Interviewer: A lone tyrosine sits among the lysines and arginines of this site on a CinA family protein.

The target sequence is MLKKNKIKVAVAESCTGGLISYNLTKISGASKYFMTGIVSYSNKSKIELLKVRQRTLTKYGSVSPETCKEMCKNLLKITKSNIAISVTGVAGPDGGTKKKPIGLVYIGICSKKNLEIIKFNFNKKDSIIKKKLFPHISRGID

The starting nanobody is QVQLQESGGGLVQAGGSLRLSCAASGSDVSIYEMGWYRQAPGKQREFVAISDPDIKGYAGSVKGRFTISRDNAKNTVYLQMNSLEPEDTAVYYCNVDTRTEDYWGQGTQVTVSA

A model of the two together, with the target as the first chain:
């Protein structure tokens, strides 16, 4: 997966609460590829730690492709990693709306010249969402 | 103030190609992030592609099929759409993010028939 020499990965999480970073670091040899995991659960932390613009959060919300894009683009620059991954979504059990229901998740994958934003709609409880995201992240990195 | 005019939409069969153009006027936009979004009837607007000086980005659903590019001499951004699918049917909007404001075009219709 990410065991090749010289590829460094950073992760910015929100709704997953550290689960992505945990799963990446429990793999033998994780220190060869894993640099940083940041859990930016609040909007304030997204602004202060990840330099997400207040305007983006006000206009599009924390669960949006625009916020997800800024999280991973900025994480890549801040950490000087080769790949930055961002995850933001509505984990529940509360907080969903009709436009942004519980289970809506965006994943950003960013490298020096490329960005991909992947949308998921999981109609499941919080713990199931966290456990099911990891395979999709691995596939997107490829 | 920036004004954006999209063109190049139309009807195409699945598997076909279209090239959208977005011409900007009122200000030089070469240093700003420009992007494409789309909205199908009854659905929310969704991100399609961005171009800024350092990076090009795509939604996963269009990666490998769509390519964003710029011609700074013409103050214009393009979206080359290949291998079109019926699910790509939407009004496509151009956007410029000037760091302080967003500007949007009126959109161009793309219809992909089976």

How do they meet?

Designer: Every structure and effect here is a prediction, and none comes from a binding measurement. Numbering runs sequentially along each chain, without an antibody scheme. Acidic binder residues face the target's basic side chains, while the backbone in and around CDR2 pairs with a target strand at L115 and I117. Each mutant is compared with the parent sequence, the best design so far.

Interviewer: Take R99Y, in the binder's CDR3.

Designer: R99 makes a backbone hydrogen bond to target R55. The mutant ranks worse and has no reliable pose. A backbone contact doesn't explain why the side chain matters.

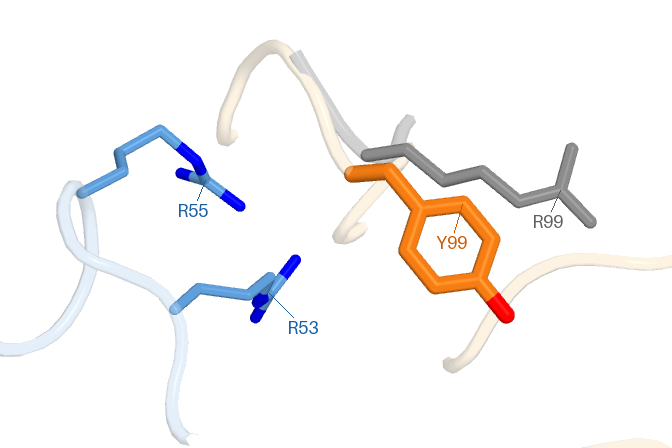
R99Y is shown with target R53 and R55, with the old side chain gray, the new one orange and target residues blue. The close-ups each come from a single predicted structure, whose polar contacts are dashed; the text counts only contacts that most of the models share.

Interviewer: What about G57L, in CDR2?

Designer: G57 only grazes target L115. Predicted affinity is far lower, and the binder cannot be placed confidently. This glycine lies between two strand-pairing residues, where leucine may not fit.

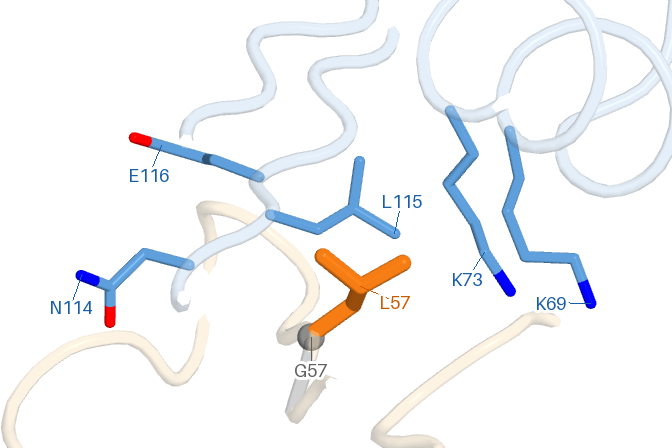
G57L is overlaid on the earlier pose with target K69, K73, N114, L115 and E116.

Interviewer: And D102E, in CDR3?

Designer: D102 forms salt bridges with target R55 and K59 and a hydrogen bond to that lone tyrosine, Y60. The mutant ranks better and becomes the parent sequence. Glutamate keeps the K59 and Y60 bonds and also rests against Y60, though the R55 bridge is absent from this model. Its extra methylene probably adds packing while preserving the charge.

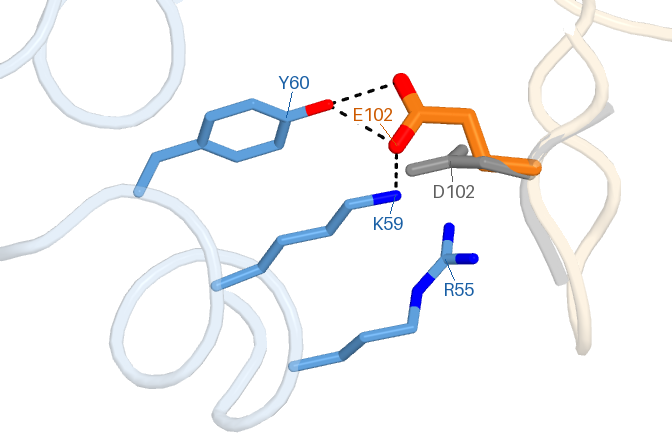
D102E is shown with target R55, K59 and Y60.

Interviewer: How does G57L fare on this parent sequence?

Designer: The glycine has only marginal contact with target L115. The mutant is again predicted to bind far more weakly, with no dependable pose, so the CDR3 change doesn't appear to relieve the problem.

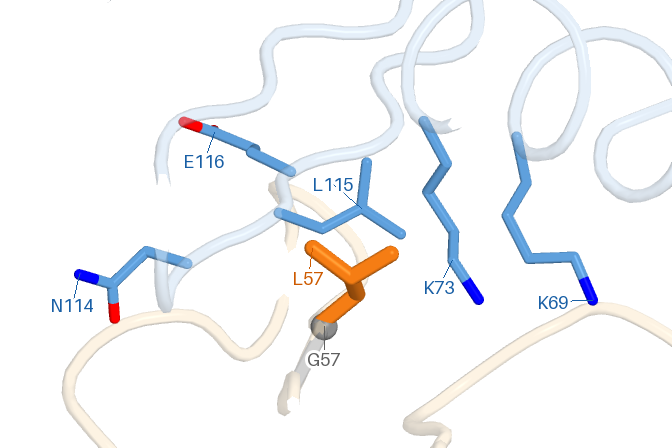
G57L is superimposed on the earlier pose beside target K69, K73, N114, L115 and E116.

Interviewer: What does A59T do in CDR2?

Designer: A59 just brushes target I117. The replacement is predicted to be tolerated, ranking about the same, and isn't carried forward. Threonine adds a hydrogen bond to the I117 backbone, which may only repay the cost of taking its hydroxyl out of water.

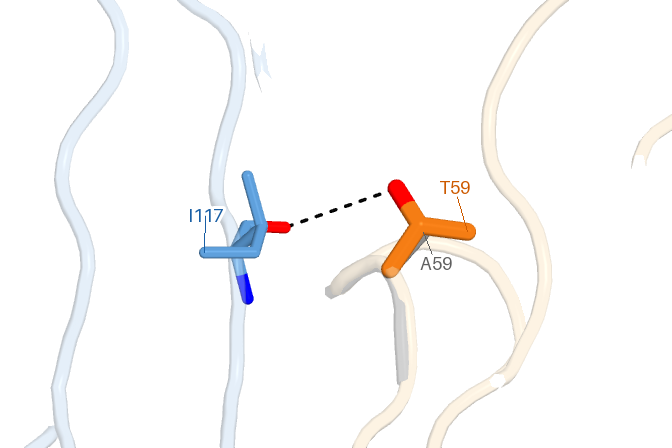
A59T is shown with target I117.

Interviewer: And I55K, in the same loop?

Designer: I55 lies against target K73, K113, N114 and L115. This mutant ranks far worse, and its placement is uncertain. Lysine probably trades hydrophobic packing for repulsion from the two target lysines.

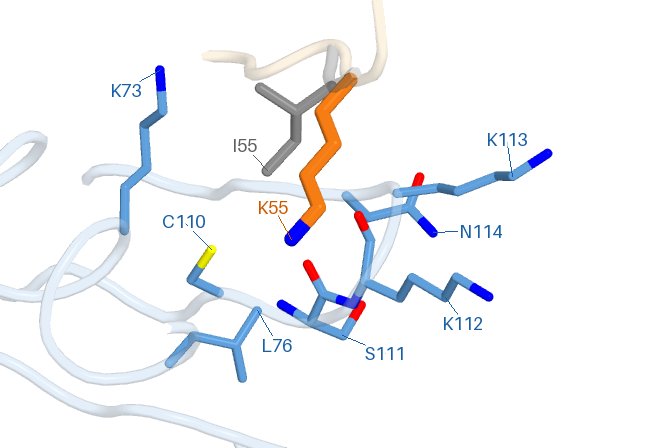
I55K is overlaid on the earlier pose with target K73, L76, C110, S111, K112, K113 and N114.

Interviewer: What about I50V, also in CDR2?

Designer: I50 packs against target K69 and L115. Predicted affinity is higher, so valine joins E102 in the parent sequence. It scarcely reaches either target residue, but binder framework residue Y37 gains contact with target E66. The smaller side chain may let the neighbouring surfaces settle together.

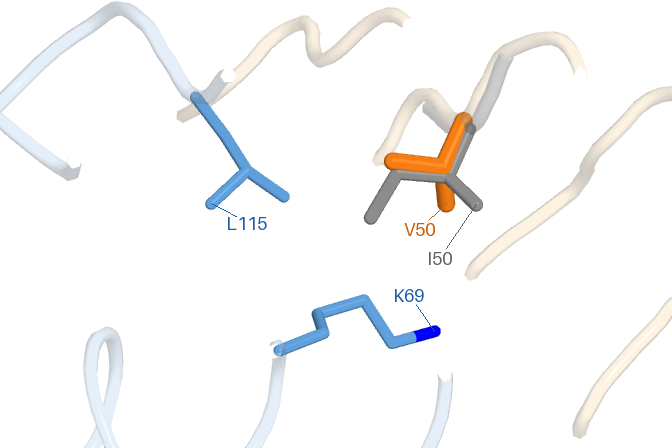
I50V is shown with target K69 and L115.

Interviewer: How does D97E do in CDR3?

Designer: D97 forms salt bridges with target R53 and R55. The replacement is predicted to be severely damaging, with no trustworthy pose. Since the charge is unchanged, the likely issue is reach: the arginine pair may need the carboxylate just where aspartate holds it.

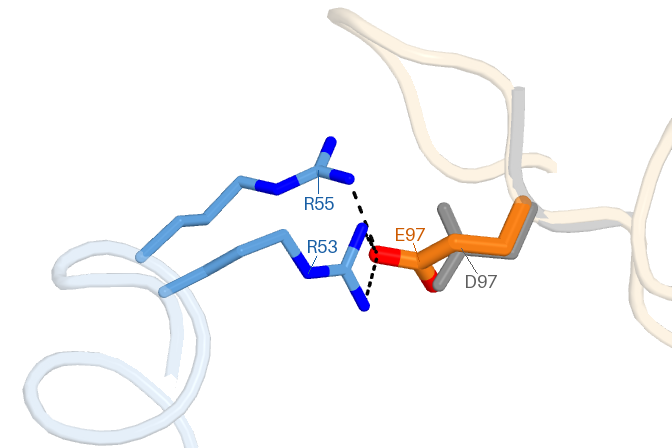
D97E is shown with target R53 and R55.

Interviewer: And E102I?

Designer: Binder E102 bridges to target K59, and both hydrogen-bonds to Y60 and packs against it. The mutant ranks far worse. Isoleucine still touches both residues but makes neither polar bond, and binder I55 loses contact with target K113. Packing alone seems a poor substitute for the carboxylate.

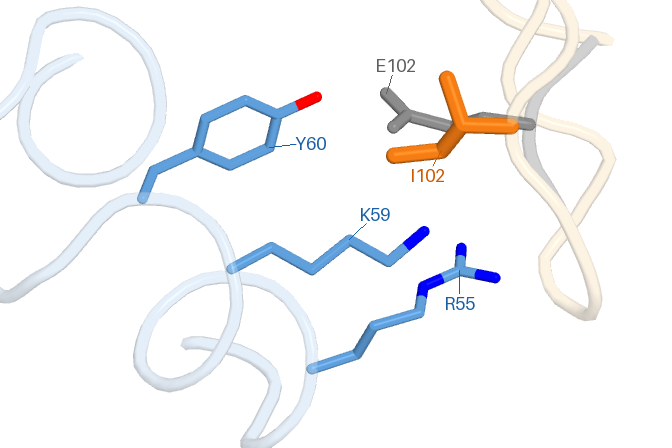
E102I is shown with target R55, K59 and Y60.

Interviewer: What happens with D52R, in CDR2?

Designer: D52 makes a salt bridge with target K73. Predicted binding is far weaker, and no convincing complex emerges. Reversing the charge presumably turns attraction into repulsion.

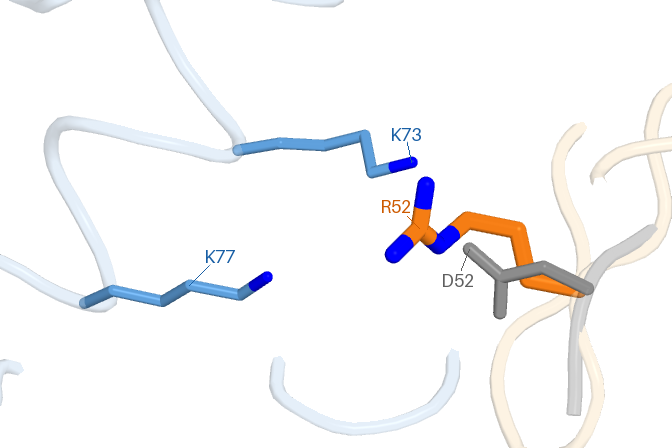
D52R is overlaid on the earlier pose with target K73 and K77.

Interviewer: What about G57A?

Designer: Binder G57 hardly contacts target L115. The mutant ranks far worse, without a reliable pose. Even a methyl group may be too much, or the backbone may need a conformation that only glycine adopts easily.

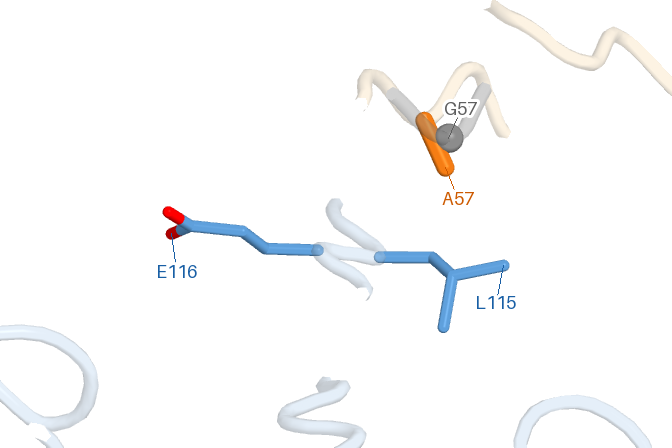
G57A is shown with target L115 and E116.

Interviewer: And G57F?

Designer: It replaces the same glycine skimming target L115. Predicted affinity is far lower, and the pose is unresolved. An aromatic ring would plausibly meet the same limits of space or backbone shape.

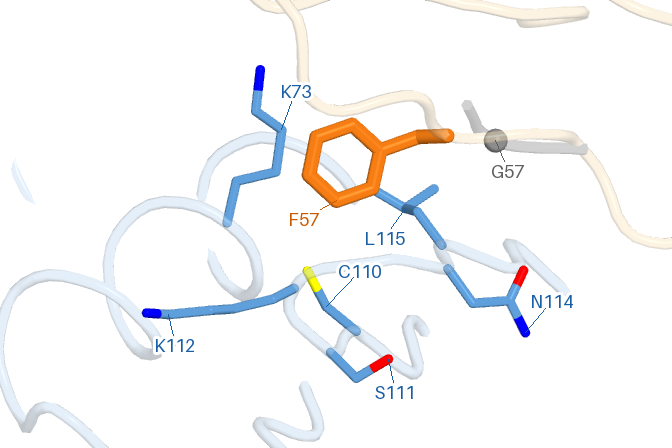
G57F is shown with target K73, C110, S111, K112, N114 and L115.

Interviewer: How does G57L fare with V50 in the binder?

Designer: The glycine's contact with target L115 is still slight. Leucine is once more predicted to be highly damaging, with no confident placement. Trimming position 50 apparently does nothing to accommodate it.

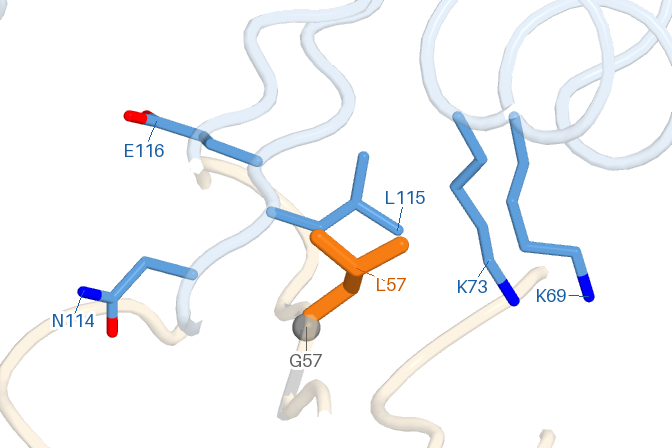
G57L is laid over the earlier pose with target K69, K73, N114, L115 and E116.

Interviewer: What does E33Q do in CDR1?

Designer: E33 forms salt bridges with target K69 and K73, on a helix. The mutant is predicted to bind far more weakly and yields no dependable pose. Glutamine is similar in size but neutral, which suggests that the charge is what counts.

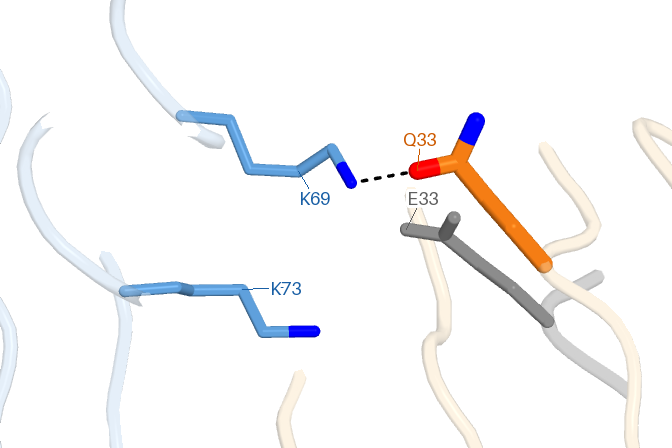
E33Q is shown with target K69 and K73.

Interviewer: And Y58D, in CDR2?

Designer: Y58 pairs backbone to backbone with target L115 and I117. The mutant ranks far worse, and its binding mode is uncertain. Aspartate is a poor strand former and might also be repelled by target E116.

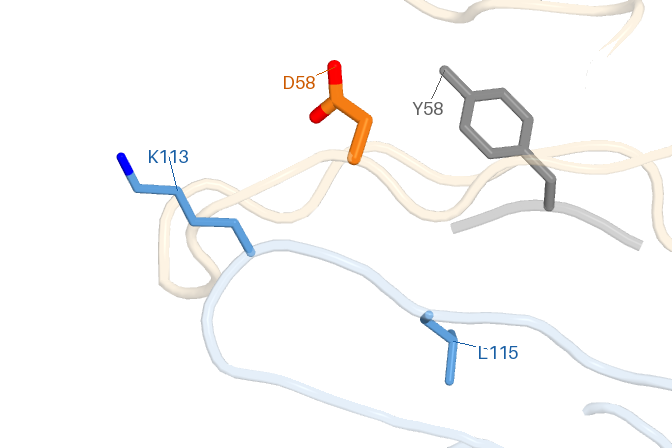
Y58D is overlaid on the earlier pose with target K113 and L115.

Interviewer: What about Y58I?

Designer: The tyrosine makes those same backbone bonds to target L115 and I117. Predicted affinity is essentially unchanged, so the parent sequence keeps Y58. Isoleucine preserves both bonds and touches target E116, while binder D54 gains a salt bridge with target K77, all without net benefit. Suiting a strand probably matters more here than having a ring.

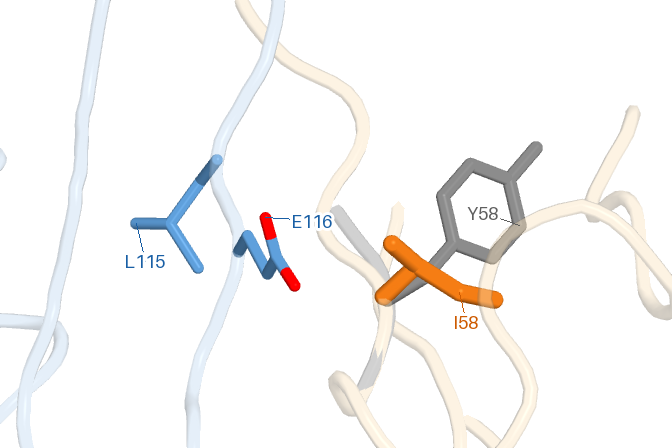
Y58I is shown with target L115 and E116.

Interviewer: And I55M?

Designer: In the current parent sequence, I55 rests against target K113, N114 and L115. The replacement is predicted to be advantageous and is kept. Methionine holds those contacts and also reaches target K73 and C110. It is long and flexible like lysine but uncharged, which may let it fill this lysine-rimmed patch without repulsion.

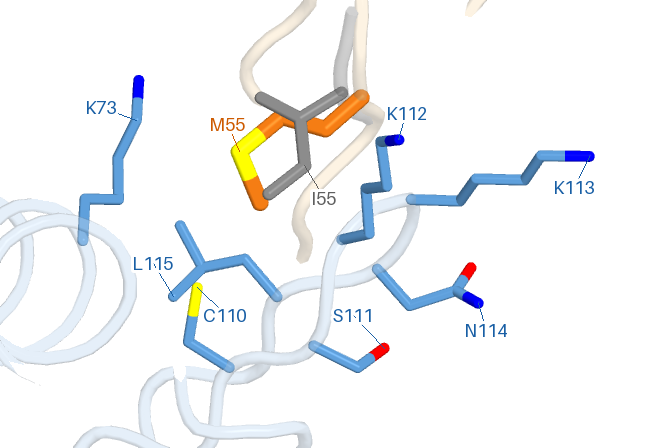
I55M is shown with target K73, C110, S111, K112, K113, N114 and L115.

Interviewer: Which design ranks best overall?

Designer: I50V+I55M+D102E, which ranks far better than the start and has a confidently predicted interface. In that model, binder E102 bridges to both target R55 and K59, and binder Y37 hydrogen-bonds to target E66.

Its sequence is QVQLQESGGGLVQAGGSLRLSCAASGSDVSIYEMGWYRQAPGKQREFVAVSDPDMKGYAGSVKGRFTISRDNAKNTVYLQMNSLEPEDTAVYYCNVDTRTEEYWGQGTQVTVSA

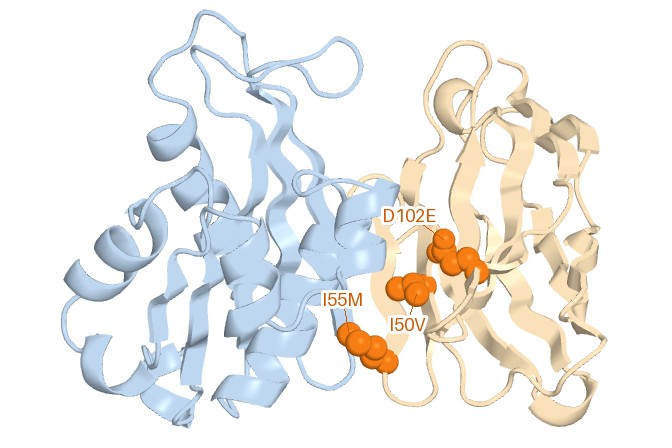
The whole final complex is shown with the target pale blue, the binder pale orange and the side chains of I50V+I55M+D102E as orange spheres.

Interviewer: So what does this target want from a binder?

Designer: The predictions favor acidic side chains facing its basic ones: binder E33 at target K69 and K73, D52 at K73, D97 at R53 and R55, and E102 at R55, K59 and the neighbouring Y60. Length matters too, with aspartate preferred at 97 and glutamate at 102.

They also favor backbone pairing from binder K56, Y58 and G60 to the target strand, with glycine at 57 and a strand-friendly residue such as tyrosine or isoleucine at 58. Beside that, binder position 55 does best with flexible, hydrophobic methionine and position 50 with compact valine. Framework residues Y37, Q44, F47 and K63 add modelled contacts, though no mutant tests them.

The predictions argue against removing the negative charge at binder positions 33 or 102, placing positive charge at 52 or 55, enlarging G57, or putting aspartate at 58 or tyrosine at 99.